Reading a minibinder interface, substitution by substitution

We start with a helical minibinder of 64 residues that has no clearly defined position on its target, the putative TP53RK-binding protein-like isoform X1 from Decapoda. None of these binders has been made or assayed, so every structure and outcome here is computed.

The target sequence, which may be one domain of the protein: MSVTVTLEDEAQTKCHVLLYEIENAAEVRQLIMKGQVEASLIKPEMIVDSFQVIVAANKAVRCLALKKMTTRSVFAEIIYNLSPTRTITESLKNFGLGDDDKHILAVVLDDGSGEKLKQLHGQVKGKEIPVAELSSLTNKSKVTETYKVTPSELTVSSLVDAVVSRMACKEFLLL

The starting binder: MLEELYEEFKEILKKKNIDVEFNEEVLDFFANVAFIFKLRGGLSKREILEKAADLFVDFYYKKK

Predicted complex (target, then binder):
């Protein structure tokens, strides 16, 4: 079961979050590098909850509408917004799909027609699995280290809340 | 309406004596945080504004 949320842009963009098991990550990465994938393809190990990528997507469509994106595409912008750093290359490396990954968390921006979902399904040779299974794929230690979440913070807030707060405050943090 | 909420957010920060320039970065912060709390659900407009202000104050002082 995928997750769908309407974003807060003028176009009322539909944000679809999907999870896949795959065997062809290297092939999919080649399509990304050729600019042929109209989706953000993300390492599930770095994502605690679909909420995390929905926040990144909402920020990206706002930046697109205001012509203030840091990256060249909204899909790279989503990945950049996930990252606690201000380095595009590092953000894509740490959060974007790698050649050896066995799972993809996909973020698709759609006008409500469903055409972008159909296109993605044709490009990803794998099995769609419930987004709820993300919790078994998340590498909480790596997420905690990457976002520099402290143990004391986790006594009073959830990991996803700590991560999302850092994403919202990226311009104010030096990580 | 984001613009109306943002003006109320600024007033809350002023009452807290936060000396910050209300530039585009602060607007982007508020827009993202307001979206976060709206998506969570179960919060009134006032609750969203107060939580956004509390979060802003926390990160504002961490930057120092």
């Amino acid at each position: 079961m995928s997750v769908t949320v309407t974003l807060e842009d003028e176009a009322q963009t539909k944000c679809h979050v999907l999870l896949y098991e795959i065997e062809n990550a290297a092939e999919v990465r080649q399509l990304i590098m050729k600019g042929q994938v109209e989706a953000s393809l993300i390492k599930p190990e770095m994502i605690v909850d679909s909420f995390q990528v929905i926040v990144a997507a909402n920020k990206a469509v706002r930046c697109l509408a205001l012509k203030k994106m840091t990256t060249r595409s909204v899909f790279a912008e989503i990945i950049y917004n996930l990252s606690p750093t201000r380095t595009i290359t590092e953000s894509l490396k740490n959060f974007g799909l790698g050649d050896d990954d066995k799972h993809i968390l996909a973020v698709v921006l759609d006008d409500g027609s469903g055409e972008k979902l159909k296109q993605l399904h044709g490009q990803v040779k794998g099995k769609e699995i419930p987004v709820a299974e993300l919790s078994s794929l998340t590498n909480k230690s790596k997420v905690t280290e990457t976002y520099k979440v402290t143990p004391s913070e986790l006594t009073v807030s959830s990991l996803v809340d700590a991560v999302v707060s850092r994403m919202a405050c990226k311009e104010f943090l030096l990580l | 309406m984001l613009e109306e909420l943002y003006e109320e957010f600024k007033e809350i920060l002023k009452k807290k004596n936060i000396d910050v320039e209300f530039n585009e970065e602060v607007l982007d912060f508020f827009a993202n945080v307001a979206f976060i709390f709206k998506l969570r659900g179960g919060l009134s407009k006032r609750e969203i504004l107060e939580k956004a202000a509390d979060l802003f104050v926390d990160f504002y002082y961490k930057k120092k």

Each variant is built on the current lead, meaning the best design so far, and is compared with it.

Is E24Y+F35K tolerated without loss of affinity? No, predicted affinity falls. In the binder's second helix, an acid becomes an aromatic residue and an aromatic residue becomes a base. Neither design can be placed reliably on the target, so contacts cannot explain the loss. We keep the starting design.

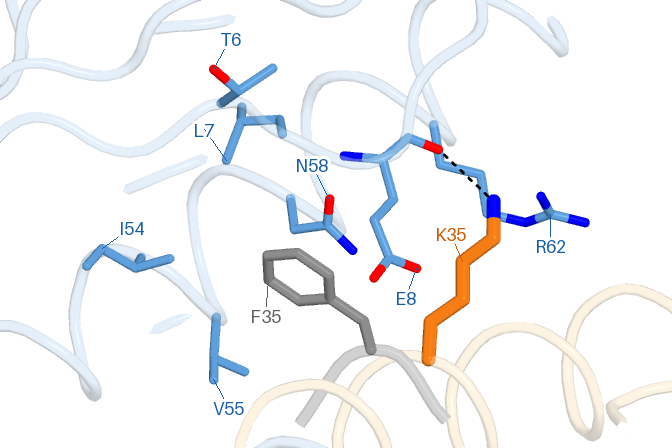
Binder substitution F35K, with the old side chain gray, the new one orange, and target residues including E8, I54, V55 and N58 blue. Throughout, dashed lines are the polar contacts of just the one model drawn; the discussion ignores those that don't recur across predictions.

Does the K63N variant lose affinity for the target? No, computed affinity is about the same. Asparagine removes a positive charge from a loop near the binder's end, and the binding position remains uncertain. The substitution is not kept.

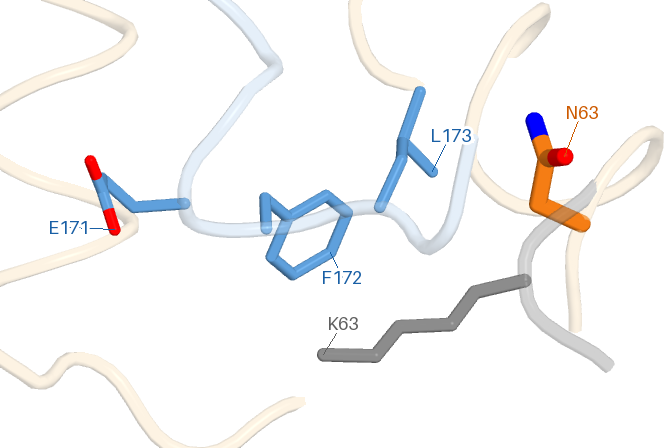
Binder substitution K63N with target residues E171, F172 and L173.

It may seem a basic question, but what does D28E+K38R do to affinity? It raises predicted affinity, and the variant becomes the current lead. The binder now has a defined position. On its second helix, E28 forms a salt bridge with target R62 and rests against target L66, while R38 pairs with target E8. Both substitutions preserve charge while extending reach, which may help opposite charges meet, though we cannot credit either alone.

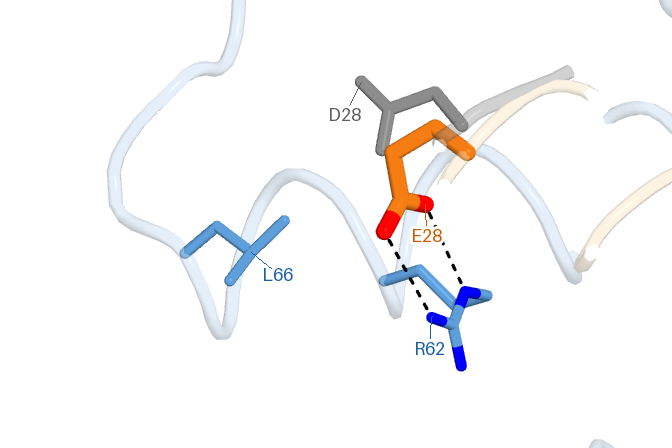
Binder substitution D28E with target residues R62 and L66.

Would A31E+N32D tighten or loosen the grip on the target? Loosen it, by prediction, so we drop the pair. In the current lead's second helix, A31 grazes target R62, and N32 lightly touches target N58, K59, R62 and A168. Acids might look attractive beside that lysine and arginine, yet the binding position becomes uncertain again. Perhaps there is too little room or water here for added charges.

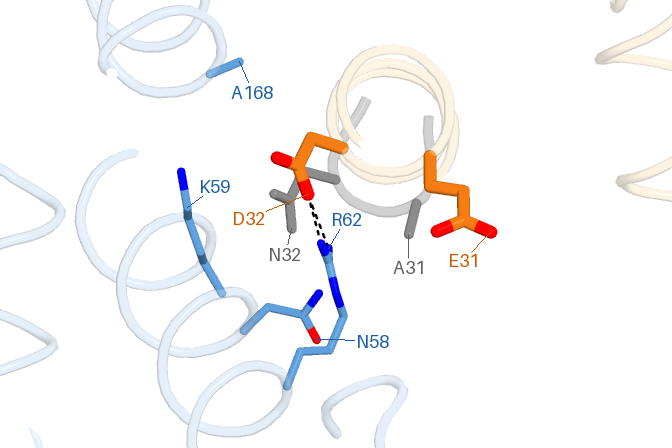
Binder substitutions A31E+N32D with target residues N58, K59, R62 and A168.

Frankly, is N32T bad news for binding? No, good news: predicted binding rises, and T32 joins the current lead. Where asparagine only brushes the surface, threonine settles against target K59 and A168, and binder F35 gains contact with target V55. Threonine is compact and carries a methyl group, which probably lets this part of the helix fit more snugly.

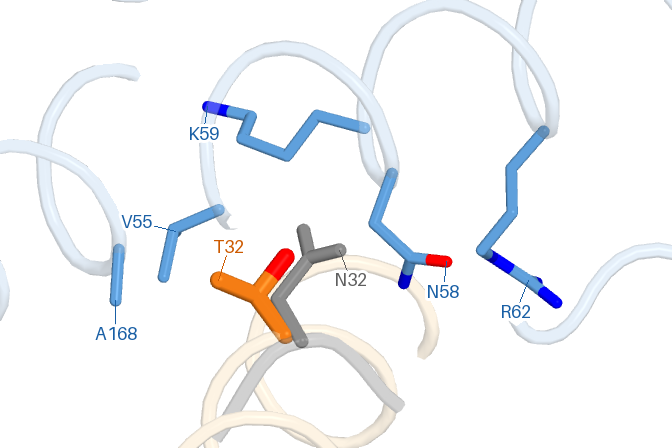
Binder substitution N32T with target residues including V55, K59 and A168.

Does the E28D+F29P variant bind less well than the current lead? Yes, it is predicted to bind far less well, and we discard it. In the current lead, E28 pairs with target R62 and F29 lies against target C169 and F172; the variant has no reliable placement. Proline removes the aromatic ring and tends to disrupt helices, while aspartate shortens the acid's reach. Either could contribute.

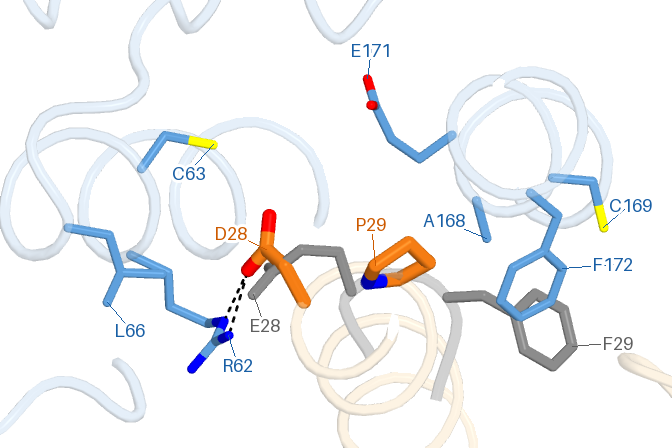
Binder substitutions E28D+F29P with target residues including R62, L66, C169 and F172.

Is F35I tolerated without loss of affinity? No, predicted affinity drops sharply, so F35 stays. From the middle of the interface helix, its ring lies against target E8, I54, V55 and N58, whereas isoleucine meets target R62 instead. Binder E25, I36 and L39 find new contacts, but the salt bridges from binder E24 and E28 to target K68 and R62 disappear, as does binder V26's contact with target F172. Being hydrophobic is apparently not enough: the broad, flat ring may set how the helix sits.

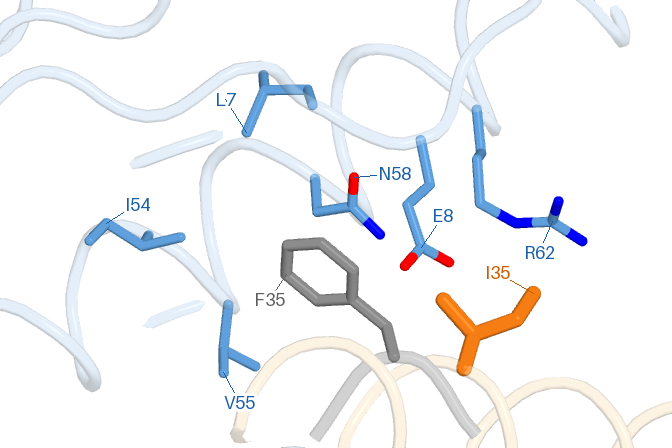
Binder substitution F35I with target residues including E8, I54, V55, N58 and R62.

Does K63N, made on the design we hold now, cost any affinity? No, modelled affinity is essentially preserved. The loop lysine has no consistent partner, while asparagine touches target L173. Meanwhile binder V26 loses contact with target F172, so gain and loss may offset each other. We keep K63.

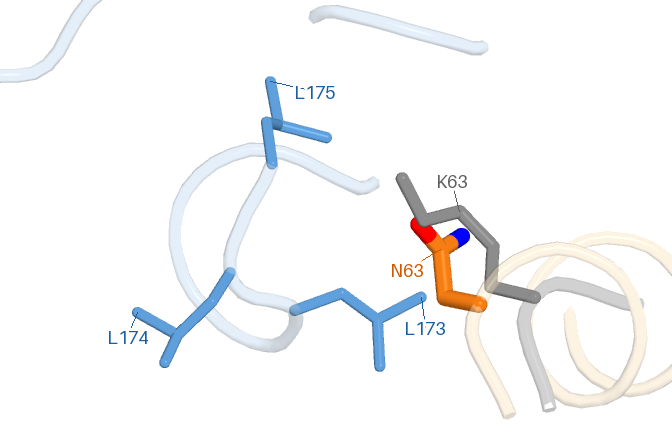
Binder substitution K63N with target residues L173, L174 and L175.

What, quite simply, does L2D+V33Y do to affinity? It reduces computed affinity, and neither substitution is kept. In the binder's first helix, L2 only skims target R62, and aspartate there puts a negative charge near target E8. In the second helix, tyrosine makes fuller contact with target A168 than valine does, but binder F35 loses its contact with target V55. Repulsion or added bulk could be responsible.

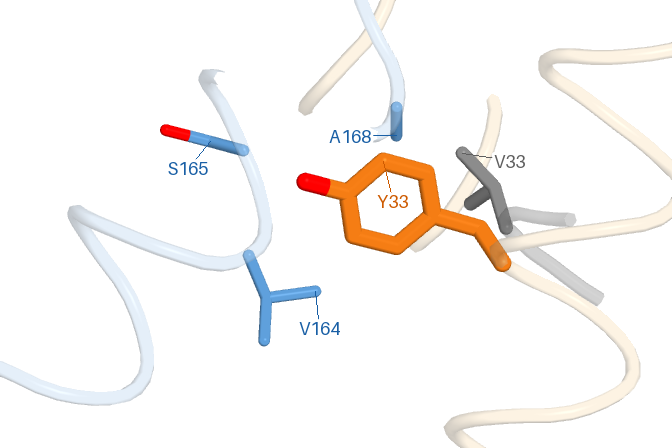
Binder substitution V33Y with target residues V164, S165 and A168.

Would F35L+K63Y tighten or loosen the grip? It is expected to loosen it greatly, so the current lead stands. Leucine replaces the ring that covers target E8, I54, V55 and N58, tyrosine replaces a loop lysine without a regular partner, and the binder no longer settles in a definite place. Given the result with isoleucine, the missing ring is the likelier cause, although this pair cannot establish that.

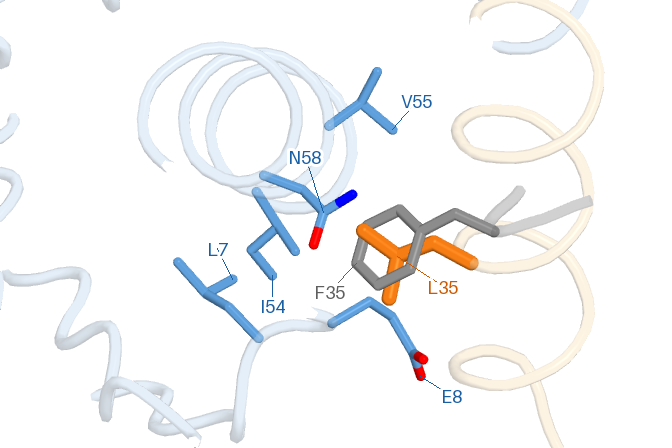
Binder substitution F35L with target residues L7, E8, I54, V55 and N58.

In plain terms, is R40M bad news for binding? Yes, predicted binding suffers, and we pass over it. Binder R40, on the second helix, leans against target F51 and forms a salt bridge with target D161. Methionine keeps the contact with the ring but cannot pair with the acid, which suggests that the positive charge is valuable here.

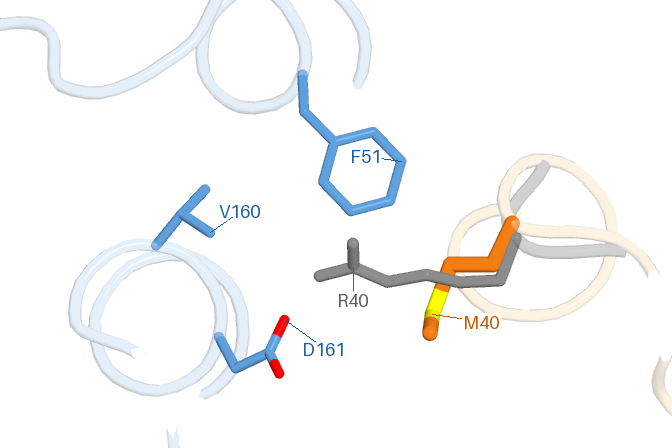
Binder substitution R40M with target residues F51, V160 and D161.

Does the A31Q variant bind less well than the current lead? Yes, its computed binding is far weaker, and alanine stays. Both side chains rest against target R62, so the contacts do not explain so large a loss. One possibility is that the helix passes too close to the target here to accommodate a longer side chain.

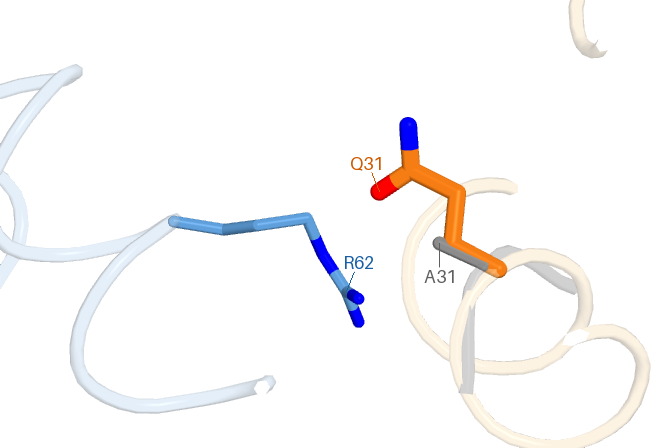
Binder substitution A31Q with target residue R62.

Is F29M+L39Q tolerated without loss of affinity? Yes, predicted affinity even improves, and both substitutions carry forward. The binder's flexible, nonpolar M29 retains phenylalanine's contacts with target C169 and F172. Further along the second helix, L39 touches target V5, F51 and I54, while Q39 keeps only F51. Binder F56 also loses contact with target F172. The contacts alone do not account for this gain, and we cannot tell which substitution supplies it.

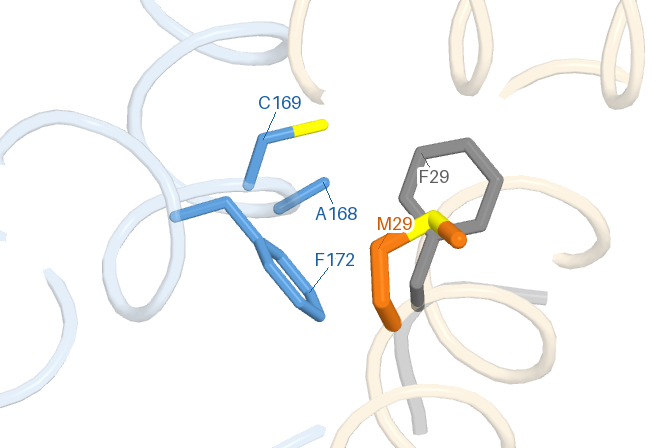
Binder substitution F29M with target residues A168, C169 and F172.

Does the F35D+I36L variant lose affinity for the target? Yes, the modelled loss is large, and we reject the pair. Binder L36 touches target F51, V55 and V164 just as isoleucine does. Aspartate, however, gives up the ring's packing, sits near the like charge of target E8 and pairs with target R62. The binder shifts, and its E28, F37 and Q39 pick up target F172, D161 and N58, respectively. The salt bridges from binder E24 and E28 break, and binder A31 leaves target R62. Putting an acid on a largely nonpolar patch probably unsettles the helix, though leucine may share the blame.

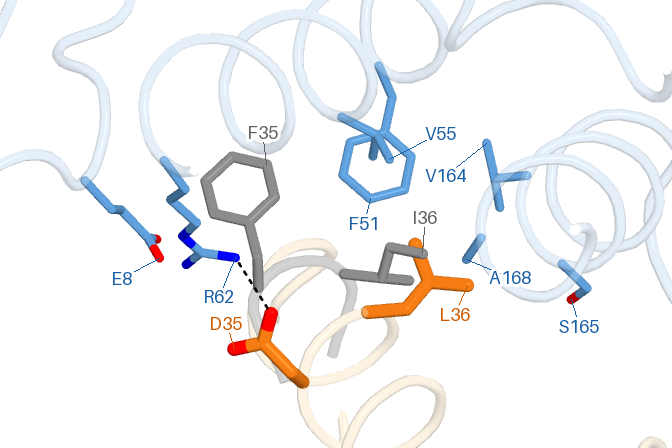
Binder substitutions F35D+I36L with target residues including E8, F51, V55, R62 and V164.

Pardon the simple question, but what does R38E do to affinity? It lowers predicted affinity, so arginine remains. Binder R38 lies against target E8 and forms a salt bridge with it, whereas glutamate brings two negative charges together. Exchanging attraction for repulsion is the natural explanation.

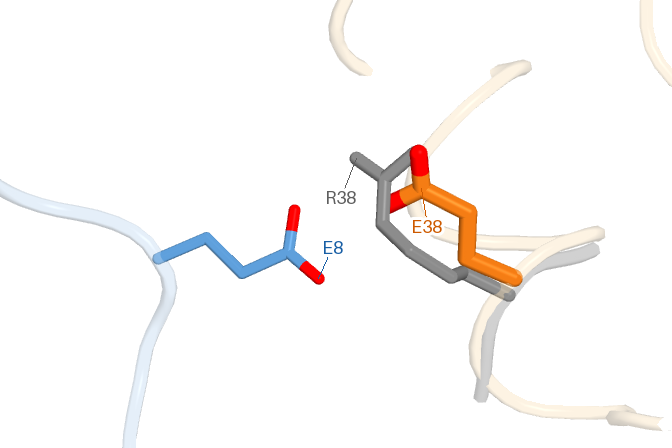
Binder substitution R38E with target residue E8.

Would R40K+D58K tighten or loosen the grip on the target? It is predicted to tighten it, and this variant becomes the current lead. Binder K40 gives up arginine's contact with target F51 but preserves the salt bridge to target D161. On the binder's third helix, D58 has no lasting partner, while K58 pairs with target E153, despite lying near the positive target R166. Binder E28 now also rests along target R62, and binder E25 meets target F172 while approaching the like charge of target E171. The added salt bridge may outweigh these repulsions, but neither substitution is tested alone.

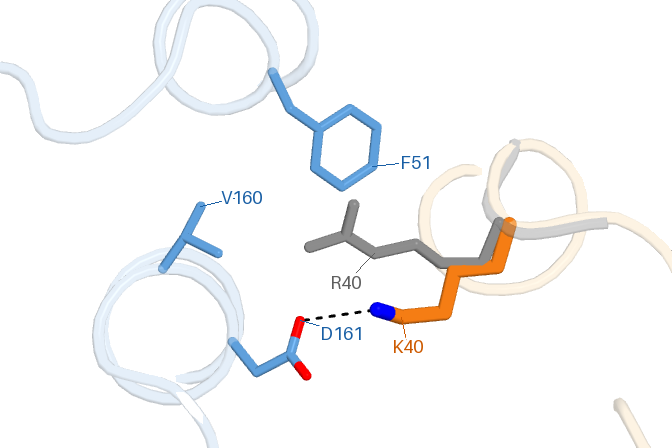
Binder substitution R40K with target residues F51, V160 and D161.

Honestly, is F35S+L55Q bad news for binding? Yes, computed binding suffers badly, and we keep neither substitution. Serine trades the ring's broad contact for a hydrogen bond to target E8. On the third helix, glutamine donates or accepts a hydrogen bond at target S165, where leucine simply nestles. Binder E28 and K40 gain contacts with target K59 and F51, while binder E25 and E28 stop resting against target F172 and R62. The new hydrogen bonds seem a poor exchange for nonpolar packing, in keeping with the other replacements of F35.

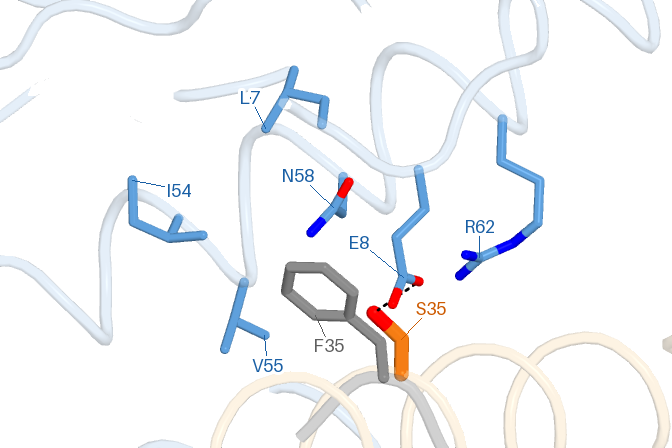
Binder substitution F35S with target residues including E8, I54, V55 and N58.

Does the A31S+K40L variant bind less well than the current lead? Yes, it is expected to bind less well, so we set it aside. Serine keeps alanine's contact with target R62 and adds a hydrogen bond, but binder E28 loses both its packing and its salt bridge there, and binder E25 parts from target F172. Leucine forfeits the salt bridge to target D161 and finds no dependable partner. Serine may compete for the target's arginine, and the missing charge at binder position 40 recalls R40M; either could weaken the interface.

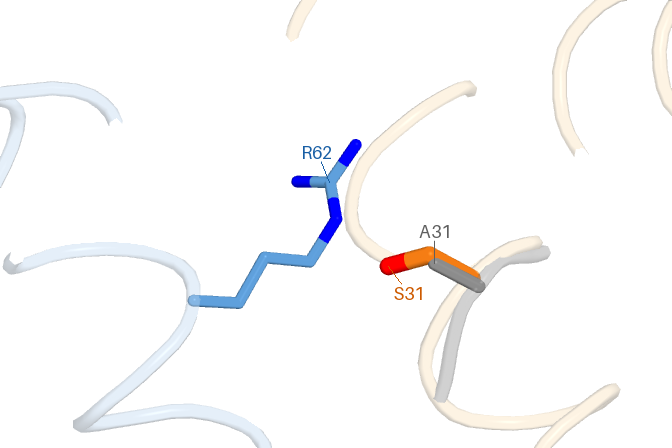
Binder substitution A31S with target residue R62.

The best design overall is therefore the lead reached with R40K+D58K. It carries D28E+F29M+N32T+K38R+L39Q+R40K+D58K, has a confidently modelled interface, and is predicted to bind far better than the starting design.

Its sequence: MLEELYEEFKEILKKKNIDVEFNEEVLEMFATVAFIFRQKGGLSKREILEKAADLFVKFYYKKK

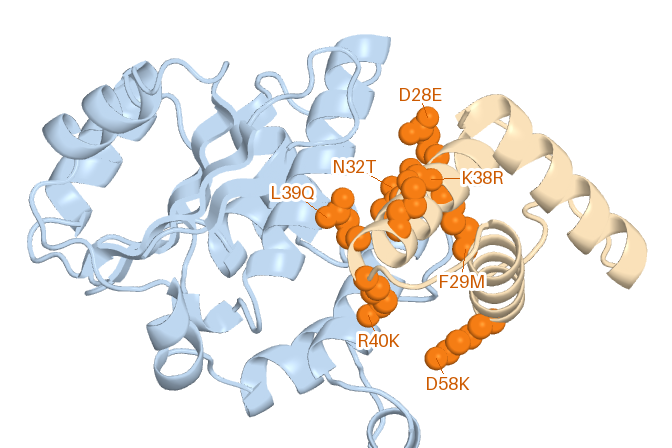
The whole final complex, with the target pale blue, the binder pale orange, and side chains that differ from the start as orange spheres.

So what does this target want from a binder? The predictions favor a second helix with a closely fitting, mostly nonpolar face. Above all, they favor phenylalanine at binder position 35, against target E8, I54, V55 and N58, since every variant that replaces it fares worse. Beside it, binder I36 covers target F51, V55 and V164, and the compact A31 and T32 sit against target R62 and A168. Binder M29 offers a nonpolar side chain to target C169 and F172, while position 39 accepts glutamine beside target F51. Further along the binder, L55 meets target S165, and the aromatic F59, Y60 and Y61 lie against the target's tail from F172 to L174, though no variant probes those rings.

Around this core, the predictions favor complementary charges: glutamates at binder positions 24 and 28 for target K68 and R62, arginine at 38 for target E8, and lysines at 40 and 58 for target D161 and E153. They argue against a longer side chain at binder position 31, an acid near target E8, an uncharged residue at binder position 40 and, less certainly, proline within the interface helix. They also caution against gaining a hydrogen bond at the expense of the central ring or an established salt bridge.